# Substitutions in a minibinder against a DUF2946 domain-containing protein

The target is a DUF2946 domain-containing protein from Betaproteobacteria.

Target sequence: MDAAVVAGMAKWPNVPAVYGWLRLDARGQWWLREERLEHAVMAEFFNRNYSRDAHGRYYVQNGPQKVYVALDKAPFVARLEGEGWRTVPYTEDDRSRTIYLTPGGELYLEIGGELALVDDRDLPAICSAFPADWDGSSTRLPASLKVAGQVLPLVVIEPAALLARYGVDCHPAAR

Starting minibinder: MKKFKSVDEFIGYAVDEGEKNPELFKAFLEEVIAFAEKLKKEGKFTEEDKLELAQFKAFVEMESN

The two are predicted to dock like this:
């Protein structure tokens, strides 16, 4: 969070939080009032000023104001980049630890202590790390996968259980 | 204030400066609108400019709940 944003928080501590304006989709794209955000500098502002509260609600800090974010799938989206991952929004730590597979065929990643959805554009590349004779069954999965130059544990889990495991609230509301 | 070549460039500047001082976002929106009106009179206002202006307006309006 940028220093100017932190200073604004100290100056105006009683500004009401905002809900229903921002959404993050399954490809890490920002949506502002139901329009996909096209302007790169505005998107970077959201990516840099992104945080979570103690209740697992994610928000963008804009001066003194918290603007809570609706999440289509996850609070972060990860893309393969060489021998590593790049997330949007940004994490402080890029260390990956666990790969999760849902019954619907989605992959998630724990990275920097946060839950990220693996962007569906990278799924074909990751699928090559599964056994060639794999029939899609969760009962015949390997215990780990080598992805992005790392061998990571593979865990099968329902999306709702996964969100609960990481304490993520995808649909924050005023309290 | 220096010249900007496009609505995109002006909005980028406004977001960067407004991040440093959020009180300025409303004033920047007024300036970008005025710039967009100048471009319209010169026949240089594009559909992309229109979309970006609308998005910056929504961005600034978030602060007012």
């Amino acid at each position: 969070m940028d220093a100017a944003v932190v200073a604004g928080m100290a100056k105006w501590p009683n500004v009401p939080a905002v809900y229903g304006w921002l959404r993050l989709d399954a490809r890490g794209q920002w949506w502002l009032r139901e329009e996909r955000l096209e302007h790169a500098v505005m998107a970077e502002f959201f990516n840099r000023n992104y945080s979570r509260d103690a209740h697992g609600r994610y928000y963008v800090q804009n001066g003194p104001q918290k603007v809570y974010v609706a999440l289509d799938k996850a609070p972060f989206v990860a893309r393969l980049e060489g021998e590593g991952w790049r997330t949007v929004p940004y994490t402080e730590d890029d260390r990956s630890r666990t790969i999760y597979l849902t019954p619907g065929g989605e992959l998630y990643l724990e990275i920097g202590g946060e839950l990220a959805l693996v962007d569906d554009r990278d799924l074909p590349a990751i699928c090559s790390a599964f056994p060639a004779d794999w029939d899609g069954s969760s009962t015949r999965l390997p215990a780990s996968l080598k992805v992005a130059g790392q061998v990571l544990p593979l865990v099968v889990i329902e999306p709702a259980a996964l969100l609960a495991r990481y304490g993520v609230d995808c649909h924050p509301a005023a309290r | 204030m220096k010249k900007f070549k496009s609505v995109d460039e002006f909005i980028g500047y406004a977001v960067d400066e407004g991040e440093k001082n959020p009180e300025l976002f409303k004033a920047f929106l007024e300036e970008v609108i005025a710039f967009a009106e100048k471009l319209k009179k010169e026949g240089k206002f594009t559909e992309e400019d229109k979309l970006e202006l609308a998005q910056f307006k929504a961005f600034v309006e978030m602060e007012s709940n």

All structures and binding outcomes here are computed predictions, with no experiment behind them.

## N65->Q

The first candidate lengthens the binder's C-terminal residue by one methylene. As asparagine, it only grazes V18, W21 and Q65 of the target.

This candidate is predicted to bind much more tightly and becomes the baseline. The binder's new glutamine rests against target V18 and W21. Since the amide is unchanged, the gain probably comes from the extra reach, which lets the side chain cover more of this nonpolar patch.

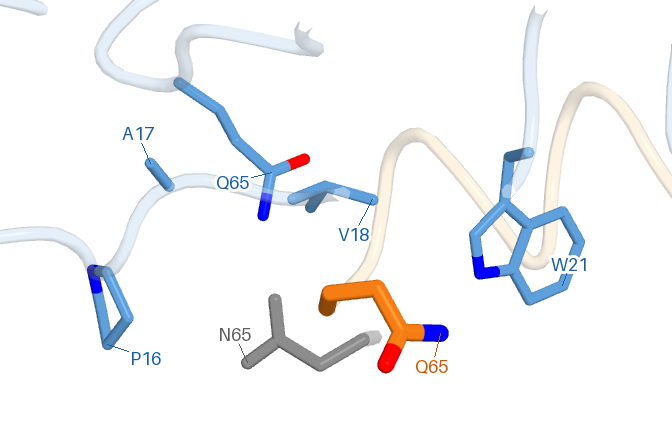
N65->Q, with the old side chain in gray, the new one in orange, and target P16, A17, V18, W21 and Q65 in blue. The close-ups each come from a single predicted structure, whose polar contacts are dashed; a bond that most other predictions lack is treated as absent in the text.

## I11->V

I11, on the binder's first helix, lies against target H39 and M42. Valine keeps its beta branch but is one carbon smaller.

Predicted binding is far weaker, so the isoleucine stays. V11 still touches target H39 but no longer reaches M42, which suggests that the missing methyl group fills a space between the two helices.

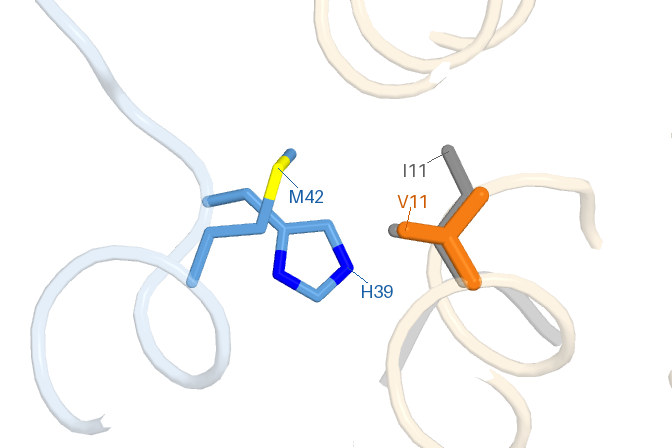
I11->V beside target H39 and M42.

## I11->L

Leucine matches the volume of binder I11 but moves the branch one carbon outward, changing the shape offered to target H39 and M42.

The candidate is predicted to bind much worse and is set aside. It has no reliable placement on the target, so there are no new contacts to read. Together with the valine result, this implies that the site needs both the length and the branching of isoleucine.

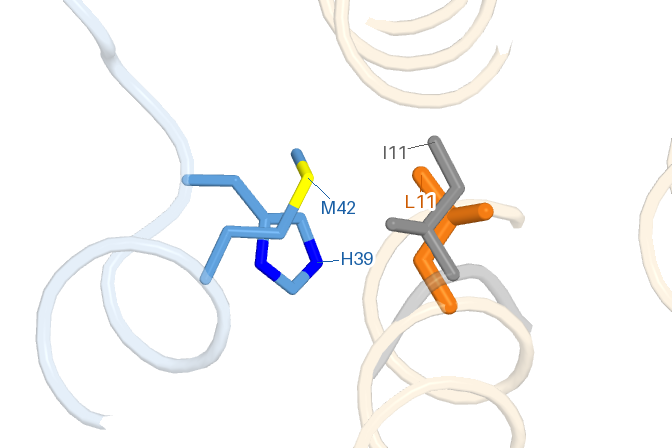
I11->L with target H39 and M42.

## Q55->K

On the binder's third helix, Q55 hydrogen-bonds to the backbone of target R36 and E38 and leans on L37. Lysine replaces its neutral amide with a positively charged amine.

The lysine version is expected to bind far more weakly, and Q55 is kept. No convincing complex emerges. An amide can both donate and accept hydrogen bonds, whereas lysine only donates, so it probably cannot hold this loop's backbone in the same way, even with the acidic target E38 nearby.

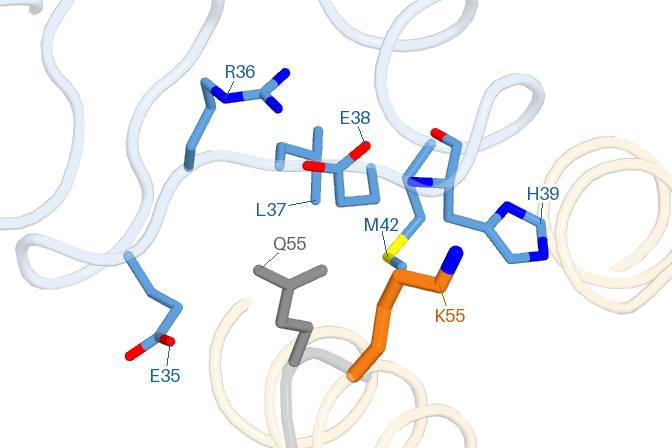
Q55->K laid onto the baseline's pose, with target E35 through H39 and M42.

## F25->I

F25, on the binder's second helix, makes only glancing contact with target N62. This substitution trades the ring for a smaller, branched side chain.

The candidate is predicted to bind worse and is dropped. I25 has no consistent contact with the target, although binder Q55 picks one up with target E38. These small shifts do not explain the loss; the ring may help support the binder's own fold.

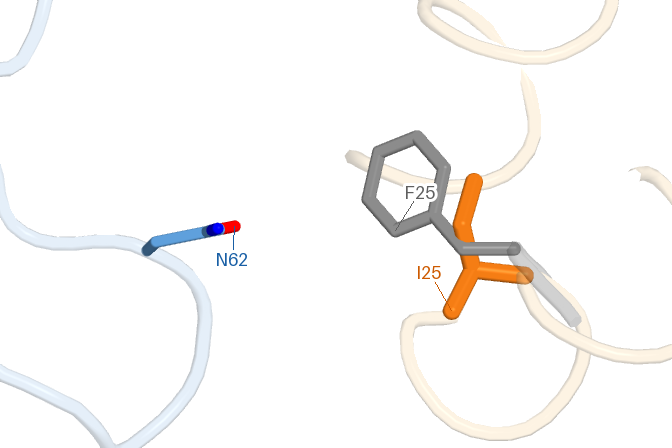
F25->I near target N62.

## F56->P

Here proline replaces F56, which sits within the binder's third helix and just brushes target M42.

Binding is predicted to be much weaker, leaving the baseline unchanged. The candidate has no well-defined bound position. Proline lacks the backbone NH needed within a helix, so it likely distorts the segment carrying binder Q55 and F59, though losing the ring may also matter.

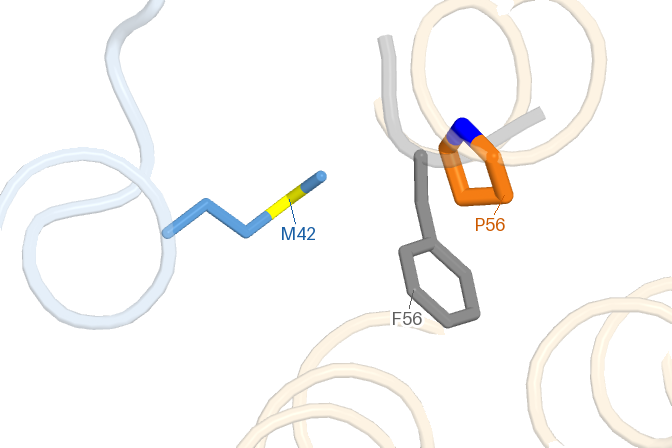
F56->P next to target M42.

## F59->Y + M62->Q

Two residues on the binder's third helix become more polar together. F59 nestles among target M42, F45 and F46, while M62 reaches target W21, L22, L32, F46 and V67.

With both substitutions, the design is predicted to bind far worse, and neither is carried forward. Its placement on the target is uncertain. Burying a hydroxyl or an amide against such a hydrophobic surface is probably costly, but the two effects cannot be separated here.

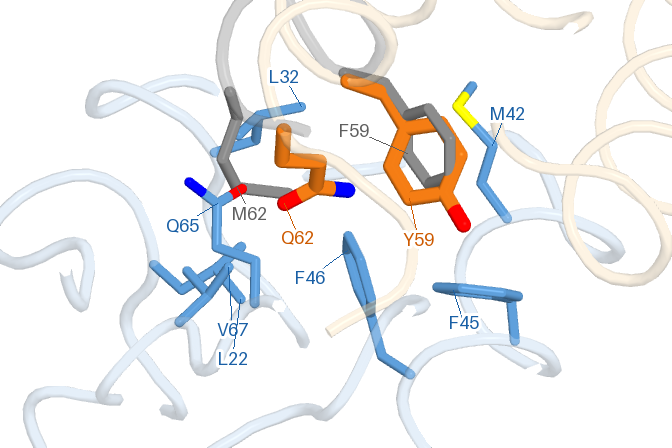
F59->Y + M62->Q laid onto the baseline's pose, with target L22, L32, M42, F45, F46, Q65 and V67.

## E19->Q

E19, on the binder's first helix, forms a salt bridge with target R48, hydrogen-bonds to N49 and lies against F45. It also sits near the like charge of target D2. Glutamine keeps the shape and removes the charge.

The neutral variant is predicted to bind much more weakly, so E19 remains. No dependable binding mode is found. The pairing with target R48 apparently matters more than any repulsion from D2.

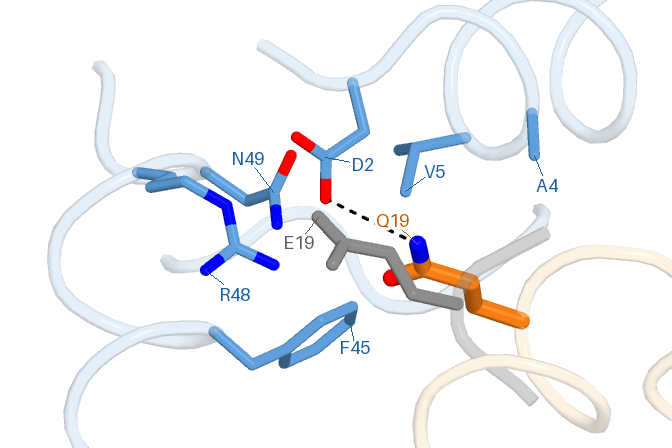
E19->Q among target D2, A4, V5, F45, R48 and N49.

## V15->F

Binder V15, also on the first helix, fits against target V41, M42 and F45. Phenylalanine puts a much larger hydrophobic group in its place.

This design is predicted to bind far worse and is not kept. F15 touches the same target residues, and binder Q55 gains a contact with target M42, so the contacts alone do not account for the drop. The ring may be too bulky for the helices to sit closely together.

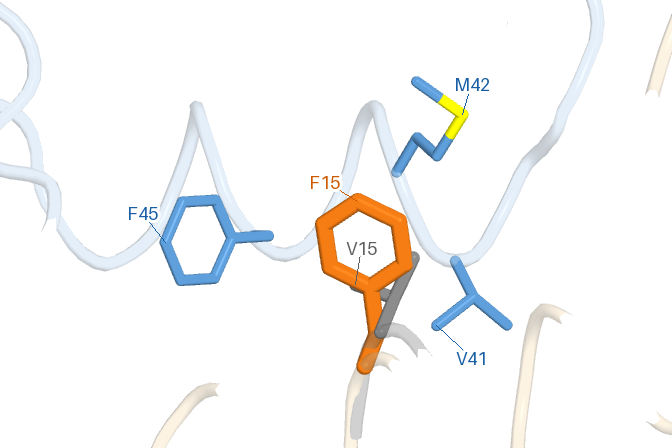
V15->F facing target V41, M42 and F45.

## L51->T

In the baseline, L51 on the binder's third helix only skims target E38. Threonine is smaller and more polar.

The candidate is predicted to bind better, and T51 joins Q65 in the baseline. The threonine makes no lasting target contact, but farther along the helix binder E61 gains a salt bridge with target R33. A small adjustment in how the helix sits could be responsible, as could removing a largely unused hydrophobic group beside a charged loop.

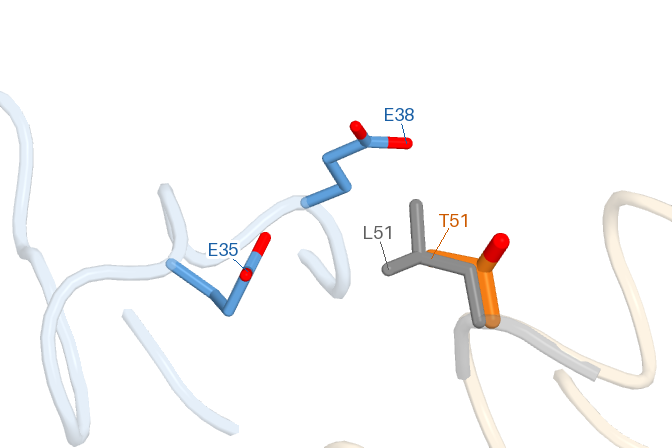
L51->T near target E35 and E38.

## E63->V

Near the end of the binder's third helix, E63 hydrogen-bonds through its backbone to target Q65. Valine shortens the side chain and removes its charge.

Tighter binding is predicted, and V63 is carried forward. The backbone bond persists, binder M62 regains contact with target L32, and binder E19 again lies near target D2. Valine adds no contact of its own, so the benefit may be indirect, perhaps through better seating of the neighboring methionine.

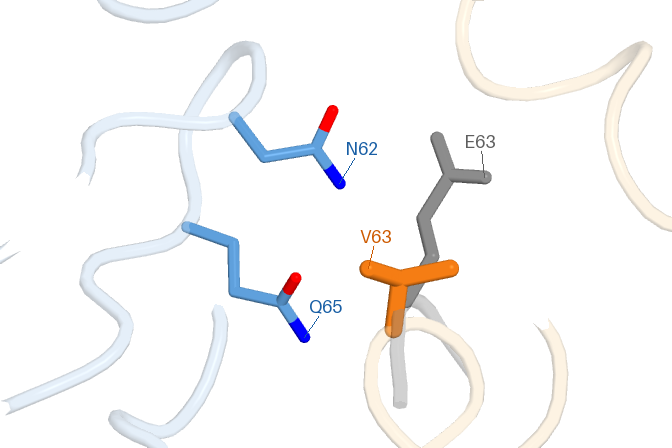
E63->V with target N62 and Q65.

## I11->V alongside T51 and V63

Valine again replaces binder I11, now in a baseline containing T51 and V63. The isoleucine still touches target H39 and M42.

Once more the candidate is predicted to bind far more weakly, and I11 is retained. V11 keeps target H39 and loses M42. The backbone of binder G12 gains a hydrogen bond to H39, but binder E23 leaves target W12 and binder E61 loses its salt bridge with target R33. The same outcome in two backgrounds strengthens the inference that isoleucine's reach matters.

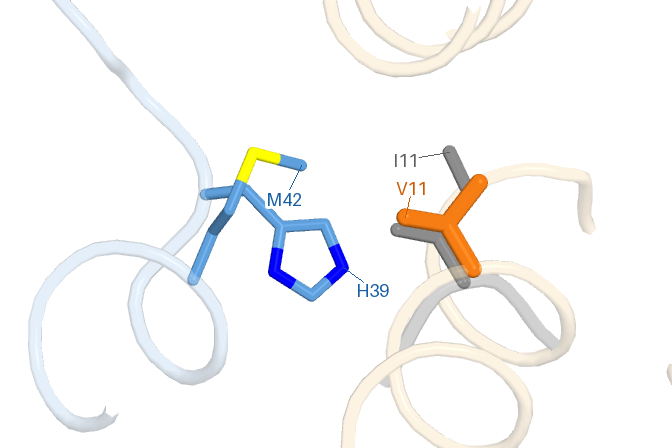
I11->V in the T51 and V63 background, with target H39 and M42.

## M62->L

Binder M62 occupies the hydrophobic pocket formed by target W21, L22, L32, F46 and V67. Leucine is also nonpolar, but shorter and branched.

The leucine variant is predicted to bind worse, so methionine stays. L62 keeps most of the pocket but misses target L32. It takes over the backbone hydrogen bond to target Q65 from binder V63, whose backbone now bonds to target N62. Binder P22 and E23 also lose touch with target N62 and W12, respectively. Methionine's flexible chain seems to fill the pocket without forcing this rearrangement.

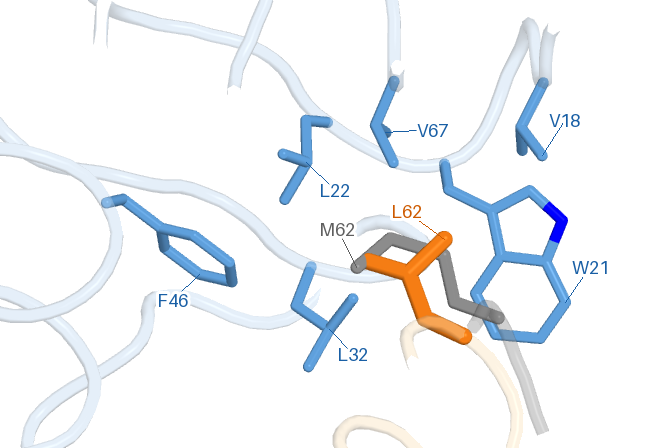
M62->L among target V18, W21, L22, L32, F46 and V67.

## D16->E + E52->A

D16, on the binder's first helix, is barely within reach of target V41 and R48, and E52, on its third, lightly touches target H39. This candidate lengthens the first acid and trims the second to a methyl group.

The pair is predicted to bind more tightly, and both substitutions enter the baseline. E16 now lies against target V41, while A52 remains marginal at H39. Binder D8 loses a hydrogen bond to target H39 but keeps the one from its backbone. The added reach may help, and both new residues favor helices, but neither substitution can be credited alone.

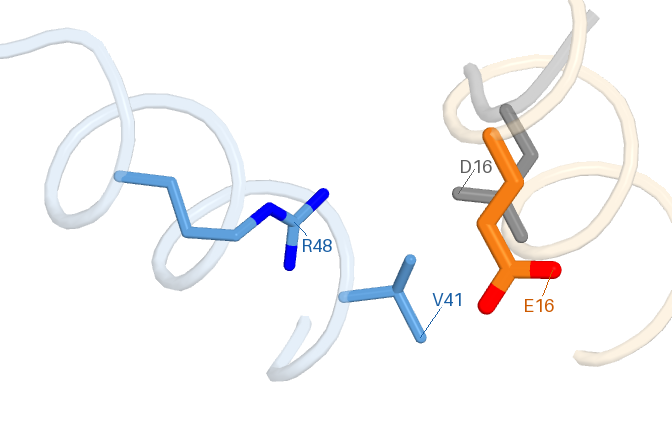
D16->E with target V41 and R48.

## V63->Y

Binder V63 engages the target through its backbone hydrogen bond to target Q65. Tyrosine introduces a large aromatic side chain.

Predicted binding is weaker, and the baseline keeps valine. Y63 meets target F45, N62 and V67, but the backbone bond is gone, and binder Q55 no longer rests against target E38. Making room for the ring probably displaces the third helix enough to outweigh the added contact.

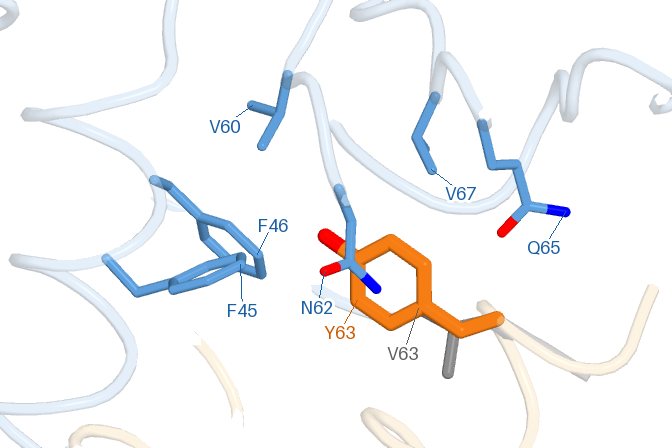
V63->Y with target F45, F46, V60, N62, Q65 and V67.

## E23->I

E23, on the binder's second helix, lies against target W12. Isoleucine makes this position entirely nonpolar.

The candidate is predicted to bind about as well as the baseline, which stays as it is. I23 still meets target W12, and binder P22 now touches that ring too. This contact seems to be served equally well by isoleucine and by the aliphatic part of glutamate.

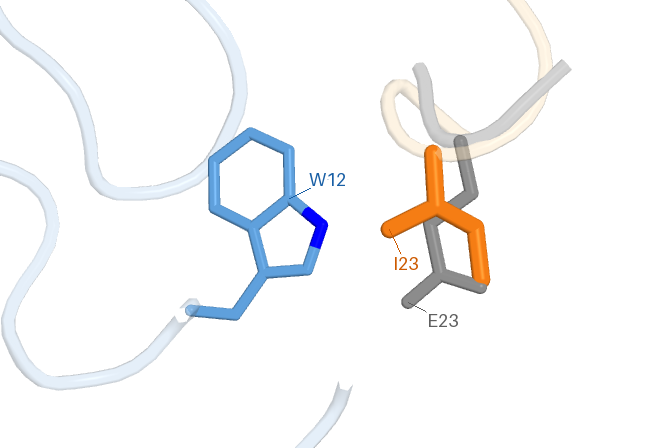
E23->I beside target W12.

## D16->E + L51->T + E52->A + E63->V + N65->Q

The best design in the series carries these five substitutions. It is predicted to bind much more tightly than the starting minibinder, and its interface is modelled with confidence.

Final sequence: MKKFKSVDEFIGYAVEEGEKNPELFKAFLEEVIAFAEKLKKEGKFTEEDKTALAQFKAFVEMVSQ

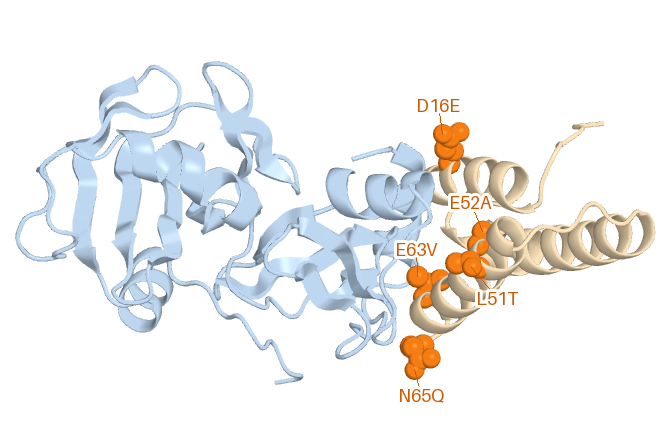
The whole final complex, with the target in pale blue, the binder in pale orange, and the side chains that differ from the start as orange spheres.

## What the target wants from a binder

The predictions favor a closely fitted hydrophobic center built from the binder's first and third helices. On the first, they prefer isoleucine at 11, by target H39 and M42, and a compact valine at 15, against target V41, M42 and F45. On the third, F59 covers target M42, F45 and F46, while a flexible methionine at 62 fills the pocket around target W21 and L32.

Around that center, the favored polar groups are an acid at binder position 19, for target R48 and N49, and a glutamine at 55, for the backbone of the target's R36 to H39 loop. At the binder's edges, the predictions prefer glutamine at 65 to reach target V18 and W21, threonine at 51, valine at 63, and E16 together with A52. Position 23 accepts glutamate or isoleucine.

They disfavor shortening or reshaping binder I11 and M62, putting rings at 15 or 63, neutralizing E19, and placing lysine at 55. The same goes for making 59 and 62 more polar together, and for replacing F56 with proline or F25 with isoleucine. On this surface, predicted binding depends more on how well a side chain fits than on how much of the target it touches.